Much of this site is loop, with exposed backbone, acidic side chains and scattered hydrophobic patches, so a binder has to replace the water around polar groups while finding something to pack against. The target is the omega subunit of DNA-directed RNA polymerase from Nitrospinota, and the binder is an antibody Fv. All structures and effects here are predicted; none comes from measurement.

Target sequence: MDEILVLEKKALDVVKSRYLLCILVAQRIHQLEKGAQPTIEVKEAEYDSPKSFYELSLREIIEGNMDLEQISA

Starting design: VH: EVQLVQSGAEVKKPGASVKVSCKASGYIFLLLQIHWVRQAPGQGLEWIGGIAPATGKTFYRRKFQGRVTMTADTSTSTVYMELSSLRSEDTAVYYCARLGGNGTVFGYWGQGTLVTVSS VL: DVQVTQSPSSLSASVGDRVTITCRSSESITSSNGGNFLSWYLHKPGKAPQLLIFEISNRAIGVPDRFSGSGSGTDFTLTISSLQPEDFATYYCQQRRGYRFTFGQGTKVEIK

Folding the sequences together gives this model.
Amino acid sequence: MDEILVLEKKALDVVKSRYLLCILVAQRIHQLEKGAQPTIEVKEAEYDSPKSFYELSLREIIEGNMDLEQISA
Amino acid sequence: EVQLVQSGAEVKKPGASVKVSCKASGYIFLLLQIHWVRQAPGQGLEWIGGIAPATGKTFYRRKFQGRVTMTADTSTSTVYMELSSLRSEDTAVYYCARLGGNGTVFGYWGQGTLVTVSS
Amino acid sequence: DVQVTQSPSSLSASVGDRVTITCRSSESITSSNGGNFLSWYLHKPGKAPQLLIFEISNRAIGVPDRFSGSGSGTDFTLTISSLQPEDFATYYCQQRRGYRFTFGQGTKVEIK
Repeated sequence: MDEILVLEKKALDVVKSRYLLCILVAQRIHQLEKGAQPTIEVKEAEYDSPKSFYELSLREIIEGNMDLEQISA
Repeated sequence: EVQLVQSGAEVKKPGASVKVSCKASGYIFLLLQIHWVRQAPGQGLEWIGGIAPATGKTFYRRKFQGRVTMTADTSTSTVYMELSSLRSEDTAVYYCARLGGNGTVFGYWGQGTLVTVSS
Repeated sequence: DVQVTQSPSSLSASVGDRVTITCRSSESITSSNGGNFLSWYLHKPGKAPQLLIFEISNRAIGVPDRFSGSGSGTDFTLTISSLQPEDFATYYCQQRRGYRFTFGQGTKVEIK
């Protein structure tokens, strides 16, 4: 089974809505592309592409630390 | 909008247990971890542990391992912290706090619950 | 177990003073790998703690410009450029590793 498909299923189990999952992931990928720090420990080479940001976003959701709210102005 | 509302003050005898609740609202309960921090009189803030509600995974400070249990009830959006074998040193204000994204910080806190342990 | 030590334990200051609080961690903290960060909180009696600074130097929403954070490695600083009456409180640094947290012992800022 594709590892990414397993992550998607786990993240969906957290959010309980495919629509909301898509919104959360898209917003988080955008933040990461703009230089936001990952909330989990990663090697730099692992999060330097759109595919790796997608996987990272799913992992962040699964761990219970994906926050839509920005806490800085 | 985000609110964490805790249960009321408790008075306990040494050796008893206390269970404090933290009801969350204003966000998706399963999305974010809730943690517990206490402050004893004249002391600083002390992290106790936390729980990820979606998975039930818990994180406990080693000092509390074996005495603390954290659980989550998805149907009521409520987290519980139970501390057993109470001692006078456990007298403190107990706060729940929501873990949040950037920097993995506690941006939202409950109002605090005073637990008094006395003979 | 990561340890975080603040200095000083308390200080007395007047409104308008520049205040500096330092925090030293037992482990090096890097801002680039995602697993390890340092934050600052304010706490007044009878109130919940309030986040001031996250990721070493970023102000939380609603935190005035007079608060700033800096540092790297094991040494970090919170600076209040011009102390205001509402700033008399206890300040805590907090180190994060994974989902485990350690607060410093606190620095009480009192009116002179």

Numbering is sequential along each chain, not by an antibody scheme. Each candidate is compared with the working design, the best so far, and edits carry forward only where stated.

## Candidate 1

Light-chain F54Y with I61S is predicted to impair binding. Framework F54 and CDR-L2 I61 both rest against target I71 and S72, and the isoleucine also pairs backbones with target I71. Neither replacement holds a contact, suggesting that this patch prefers nonpolar partners.

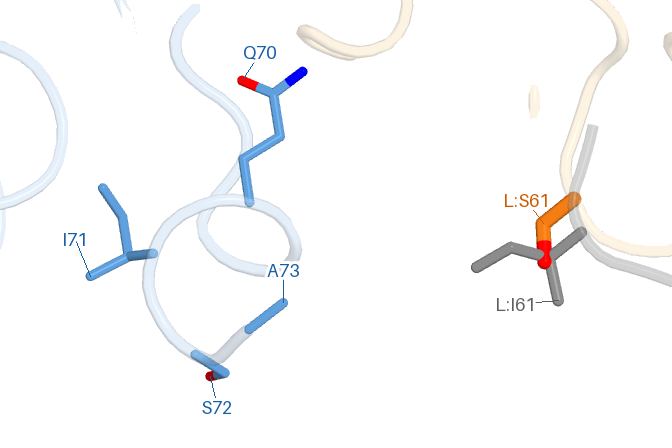
Light-chain I61S beside target Q70, I71, S72 and A73, with the old side chain gray, the new one orange and target residues blue. Throughout, dashed lines are the polar contacts of just the one model drawn; only those that persist from model to model count as bonds in the text.

## Candidate 2

Heavy-chain L31W with light-chain G35I is far inferior by the score. Beforehand, the CDR-H1 leucine packs against target M66 and the CDR-L1 glycine grazes target I40. Added bulk may crowd either spot, but the variant cannot be placed reliably on the target.

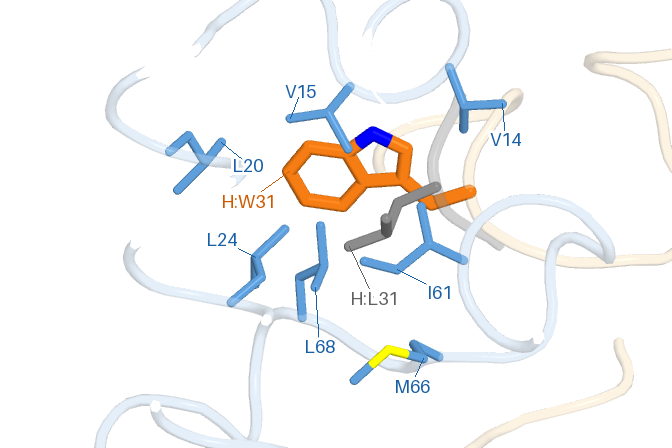
Heavy-chain L31W near target V14, L24 and M66.

## Candidate 3

Together, heavy-chain G100L and light-chain R96N are predicted to be harmless, but bring no gain. The new CDR-H3 leucine reaches target I71, while CDR-L3 loses hydrogen bonds to target E63 and the T39 backbone. Gains and losses may cancel.

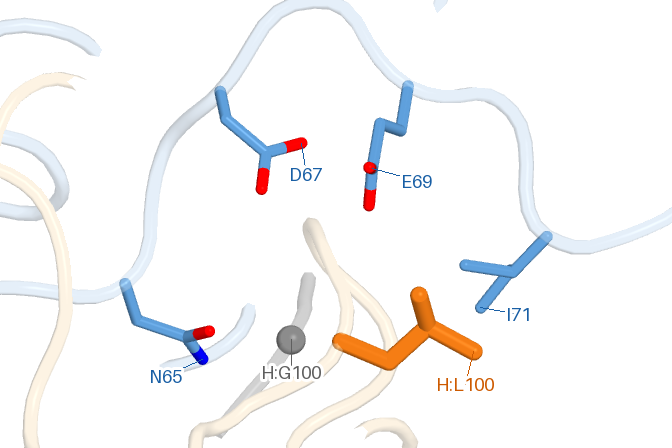
Heavy-chain G100L near target N65, D67 and I71.

## Candidate 4

Heavy-chain G101S plus light-chain F54Y is predicted to impair binding severely. The glycine lies close to target T39, N65 and D67, and the phenylalanine covers target I71 and S72. Both edits add a hydroxyl, but no dependable pose emerges to explain the loss.

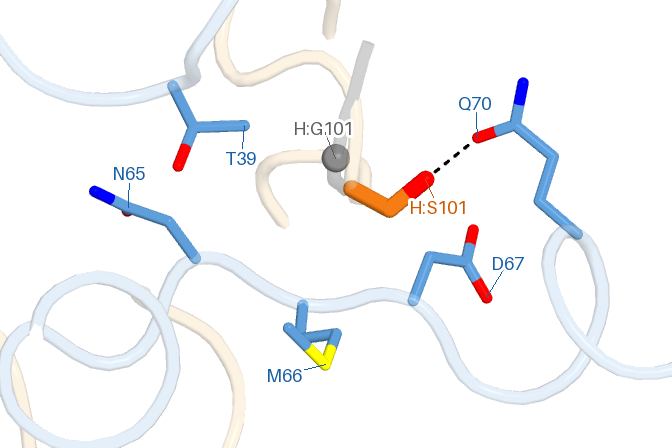
Heavy-chain G101S near target T39, N65 and D67.

## Candidate 5

Heavy-chain R98S and G100D are predicted to be very harmful. They remove CDR-H3's salt bridges to target D67 and E69 and add a carboxylate nearby. Repulsion is a plausible cause, although the resulting pose is uncertain.

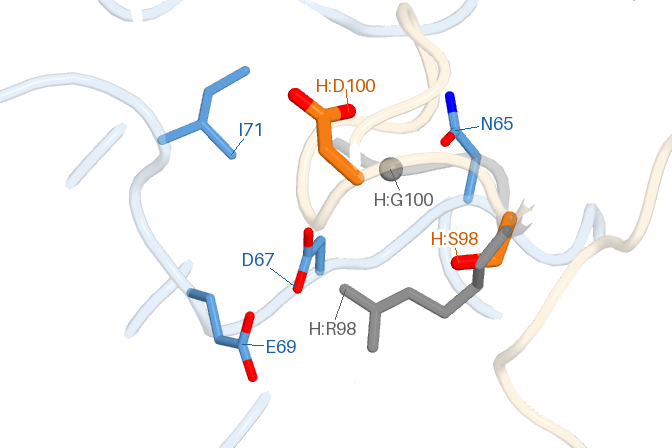
Heavy-chain R98S and G100D, laid onto the earlier design's pose, near target D67 and E69.

## Candidate 6

Heavy-chain L32N with G100A is predicted to improve binding. The CDR-H1 leucine lies across target N65, M66 and D67; asparagine instead hydrogen-bonds to target D67 and the M66 backbone. An amide probably suits this polar stretch better, though the alanine, just brushing target D67 and I71, may contribute. Both edits enter the working design.

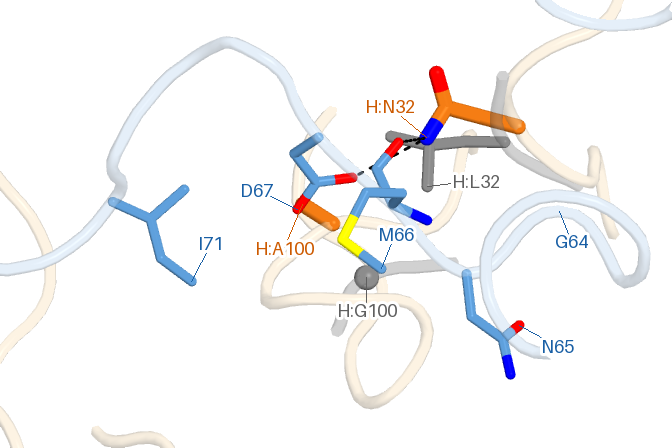
Heavy-chain L32N and G100A near target M66, D67 and I71.

## Candidate 7

Heavy-chain Y108L with light-chain R97N is inferior by the score. The CDR-H3 tyrosine packs against and hydrogen-bonds to target E69, and the CDR-L3 arginine forms a salt bridge with target E41. The shorter replacements engage neither glutamate, so either loss could matter.

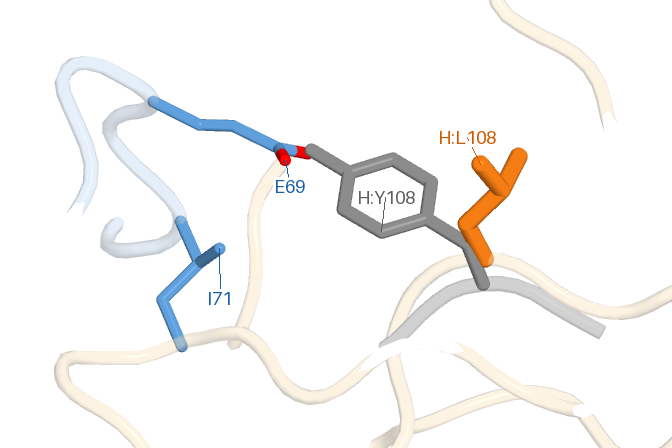
Heavy-chain Y108L near target E69 and I71.

## Candidate 8

Heavy-chain N102Q and light-chain R59S leave predicted binding about unchanged. Glutamine keeps the backbone hydrogen bond to target D67 but drops the bond to target Q31. In CDR-L2, serine loses backbone pairing with target A73. These lost bonds appear dispensable here.

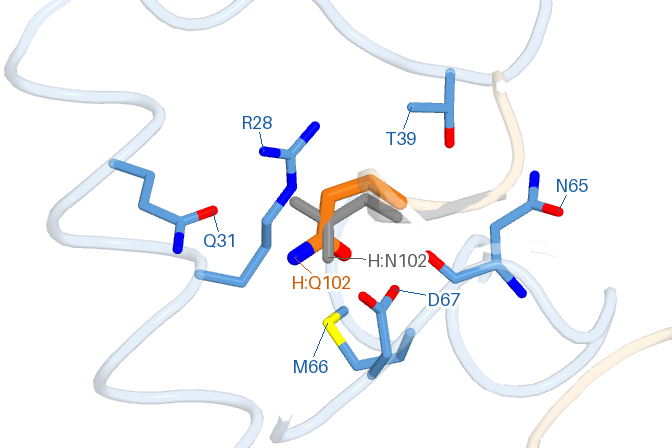
Heavy-chain N102Q near target R28, Q31 and D67.

## Candidate 9

Heavy-chain L31V with light-chain G35E is predicted to be very harmful. Valine falls short of leucine's packing against target L24 and M66. The glutamate gives up glycine's backbone bond to target P38 and sits against target E41, where like charges probably repel.

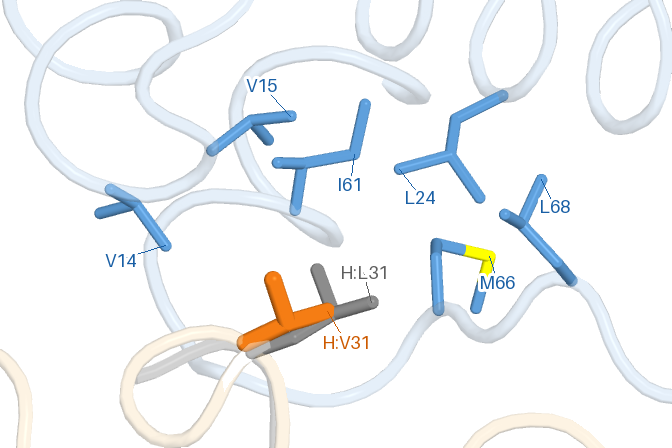
Heavy-chain L31V near target V14, L24 and M66.

## Candidate 10

Light-chain F37Y and I61R are predicted to impair binding. The CDR-L1 tyrosine gains hydrogen bonds to the target backbone at Q37 and P38, as does the arginine at target Q70. However, their packing against target T39, I71 and S72 disappears, and several heavy-chain hydrogen bonds are lost. The new bonds apparently do not compensate.

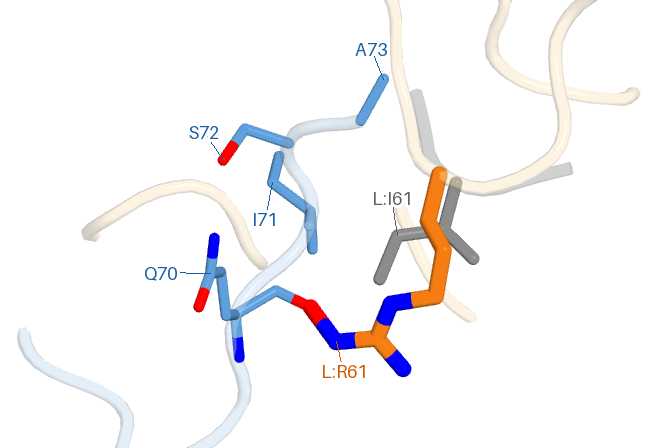
Light-chain I61R near target Q70, I71 and S72.

## Candidate 11

Heavy-chain F106L with Y108F is superior by the score. Phenylalanine keeps a ring against target E69 without tyrosine's hydrogen bond, suggesting that the hydroxyl is unnecessary. Heavy-chain position 106 holds no lasting target contact before or after, so any effect there is probably indirect. Elsewhere, heavy-chain V2 meets target E69 and heavy-chain I28 meets target V15. The working design takes both edits.

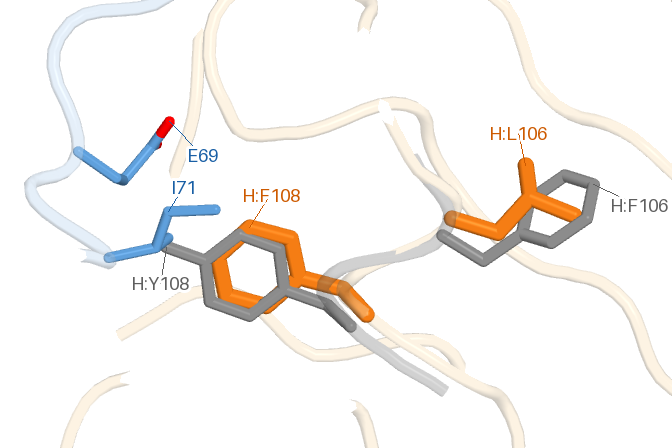
Heavy-chain Y108F and F106L with target E69 and I71.

## Candidate 12

Heavy-chain L31Y plus light-chain S32M is predicted to impair binding greatly. Tyrosine trades leucine's contact with target L24 for target V14, V15 and M66, including a bond to the V15 backbone. The light-chain position stays unengaged. The ring may fit this hydrophobic patch poorly despite its new contacts.

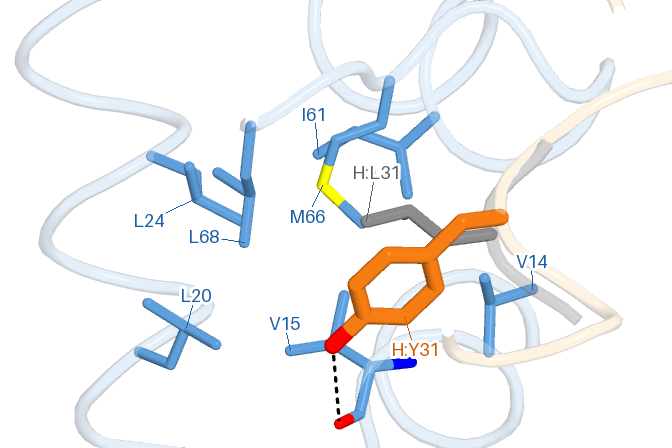
Heavy-chain L31Y near target V14, V15, L24 and M66.

## Candidate 13

Heavy-chain N102H with light-chain F37Q is far inferior by the score. Histidine retains bonds to target Q31 and D67, but loses asparagine's hold on target M66 and the D67 backbone. Glutamine abandons the phenylalanine's contacts with target Q37 and T39. Lost packing in both chains is a likely cause.

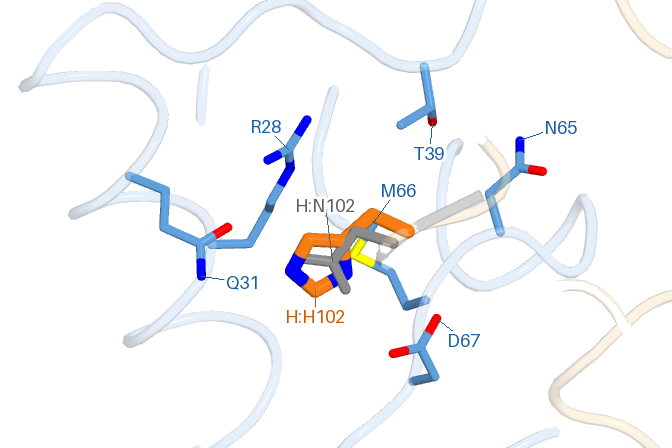
Heavy-chain N102H near target Q31, M66 and D67.

## Candidate 14

Heavy-chain L99Q and light-chain G34Q are predicted to be harmful. Before and after, the heavy-chain position only skims target G64, N65 and D67, and the light-chain position stays marginal near target E41. The cost may lie in neighboring light-chain residues, which lose hydrogen bonds to target V42 and N65.

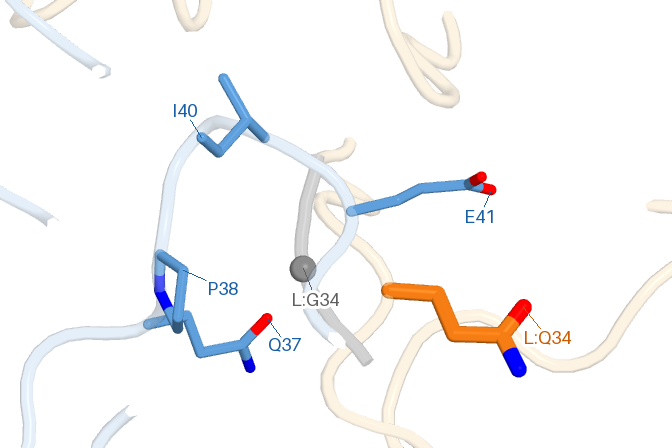
Light-chain G34Q near target P38, I40 and E41.

## Candidate 15

Heavy-chain G103A with light-chain Y99F is predicted to impair binding sharply. Alanine keeps glycine's backbone bond to target N65 and adds a methyl against it. The CDR-L3 ring stays against target E63 and N65 but no longer hydrogen-bonds to them. Crowding, or covering polar groups without a partner, could explain the drop.

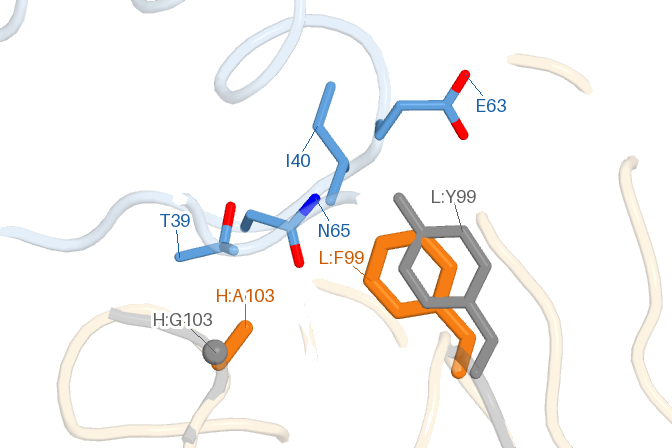
Light-chain Y99F and heavy-chain G103A near target I40, E63 and N65.

## Candidate 16

Heavy-chain N102T with light-chain G34M is inferior by the score. Threonine touches target R28 and M66 but lacks asparagine's bonds to target Q31 and the D67 backbone. Methionine, like glycine, only grazes the target loop around I40, so it seems to offer little in return.

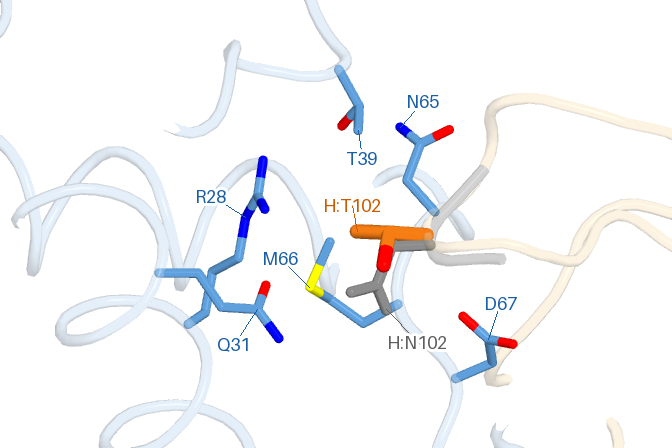
Heavy-chain N102T near target R28, Q31, M66 and D67.

## Candidate 17

Light-chain G34T and Y99N are predicted to improve binding. Where glycine makes little contact, threonine nestles against target P38, V42 and Y47 and hydrogen-bonds to the target backbone at I40 and V42. Its methyl and hydroxyl plausibly suit this mixed surface, although neighboring CDR-L1 backbone bonds are lost. Asparagine releases target E63 and N65, which gain heavy-chain K57 and L99 as partners, respectively. Neither edit is isolated, and both join the working design.

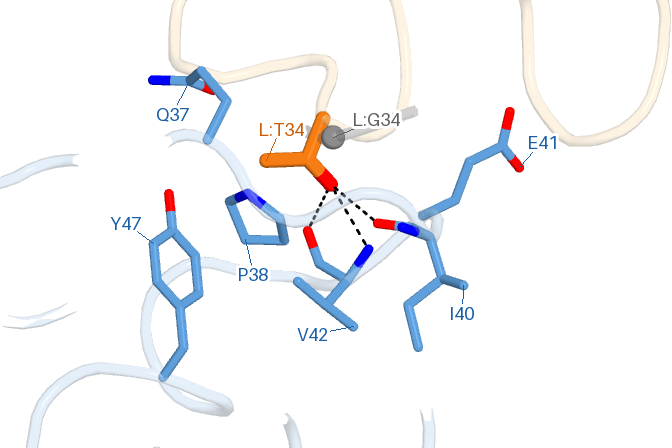
Light-chain G34T near target P38, I40, V42 and Y47.

## Candidate 18

Heavy-chain L99D with light-chain S31D is predicted to be very harmful. Leucine's packing against target N65 is lost, as is serine's faint contact with target Q37 and Y47. Heavy-chain N102 also loses contacts with target M66 and D67. Extra negative charge probably suits this acidic site poorly.

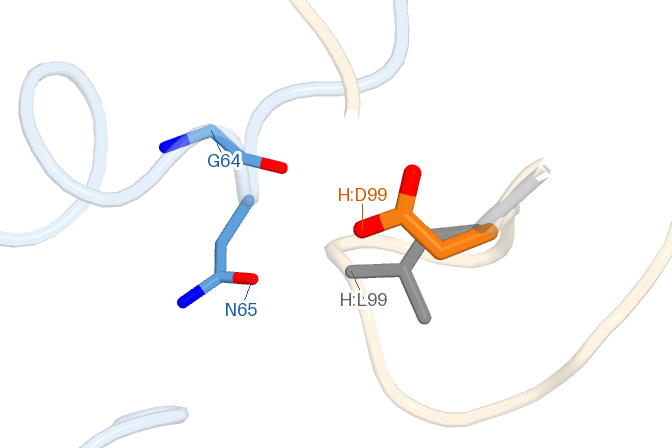
Heavy-chain L99D near target G64 and N65.

## What the target wants

The best design is candidate 17, far superior to the start by the score. It carries heavy-chain L32N, G100A, F106L and Y108F, and light-chain G34T and Y99N.

Final design: VH: EVQLVQSGAEVKKPGASVKVSCKASGYIFLLNQIHWVRQAPGQGLEWIGGIAPATGKTFYRRKFQGRVTMTADTSTSTVYMELSSLRSEDTAVYYCARLAGNGTVLGFWGQGTLVTVSS VL: DVQVTQSPSSLSASVGDRVTITCRSSESITSSNTGNFLSWYLHKPGKAPQLLIFEISNRAIGVPDRFSGSGSGTDFTLTISSLQPEDFATYYCQQRRGNRFTFGQGTKVEIK

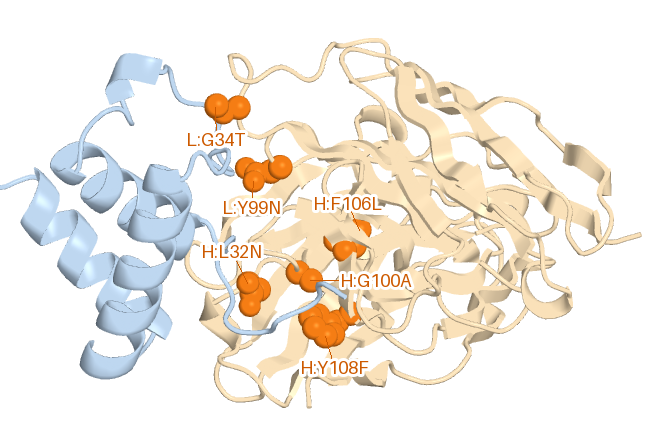
The whole final complex, with the target pale blue, the binder pale orange and side chains that differ from the start as orange spheres.

Because the edits come in pairs, preferences at single positions are inferences. Along target N65 to E69, the predictions favor heavy-chain amides at 32 and 102 for hydrogen bonding, arginine at 98 for charge pairing, leucine at 99, an aromatic ring at 108, and glycines at 101 and 103 for close backbone approach.

On the flanks, they favor nonpolar packing: heavy-chain L31 against target L24, light-chain F37 against target Q37 and T39, and light-chain F54 and I61 against target I71 and S72. By the target loop from P38 to V42, they prefer light-chain threonine at 34, glycine at 35 and arginine at 97.

The predictions disfavor new carboxylates near the target's acids, larger or smaller replacements for heavy-chain L31, and polar substitutes for the light-chain packing residues, even when those add hydrogen bonds.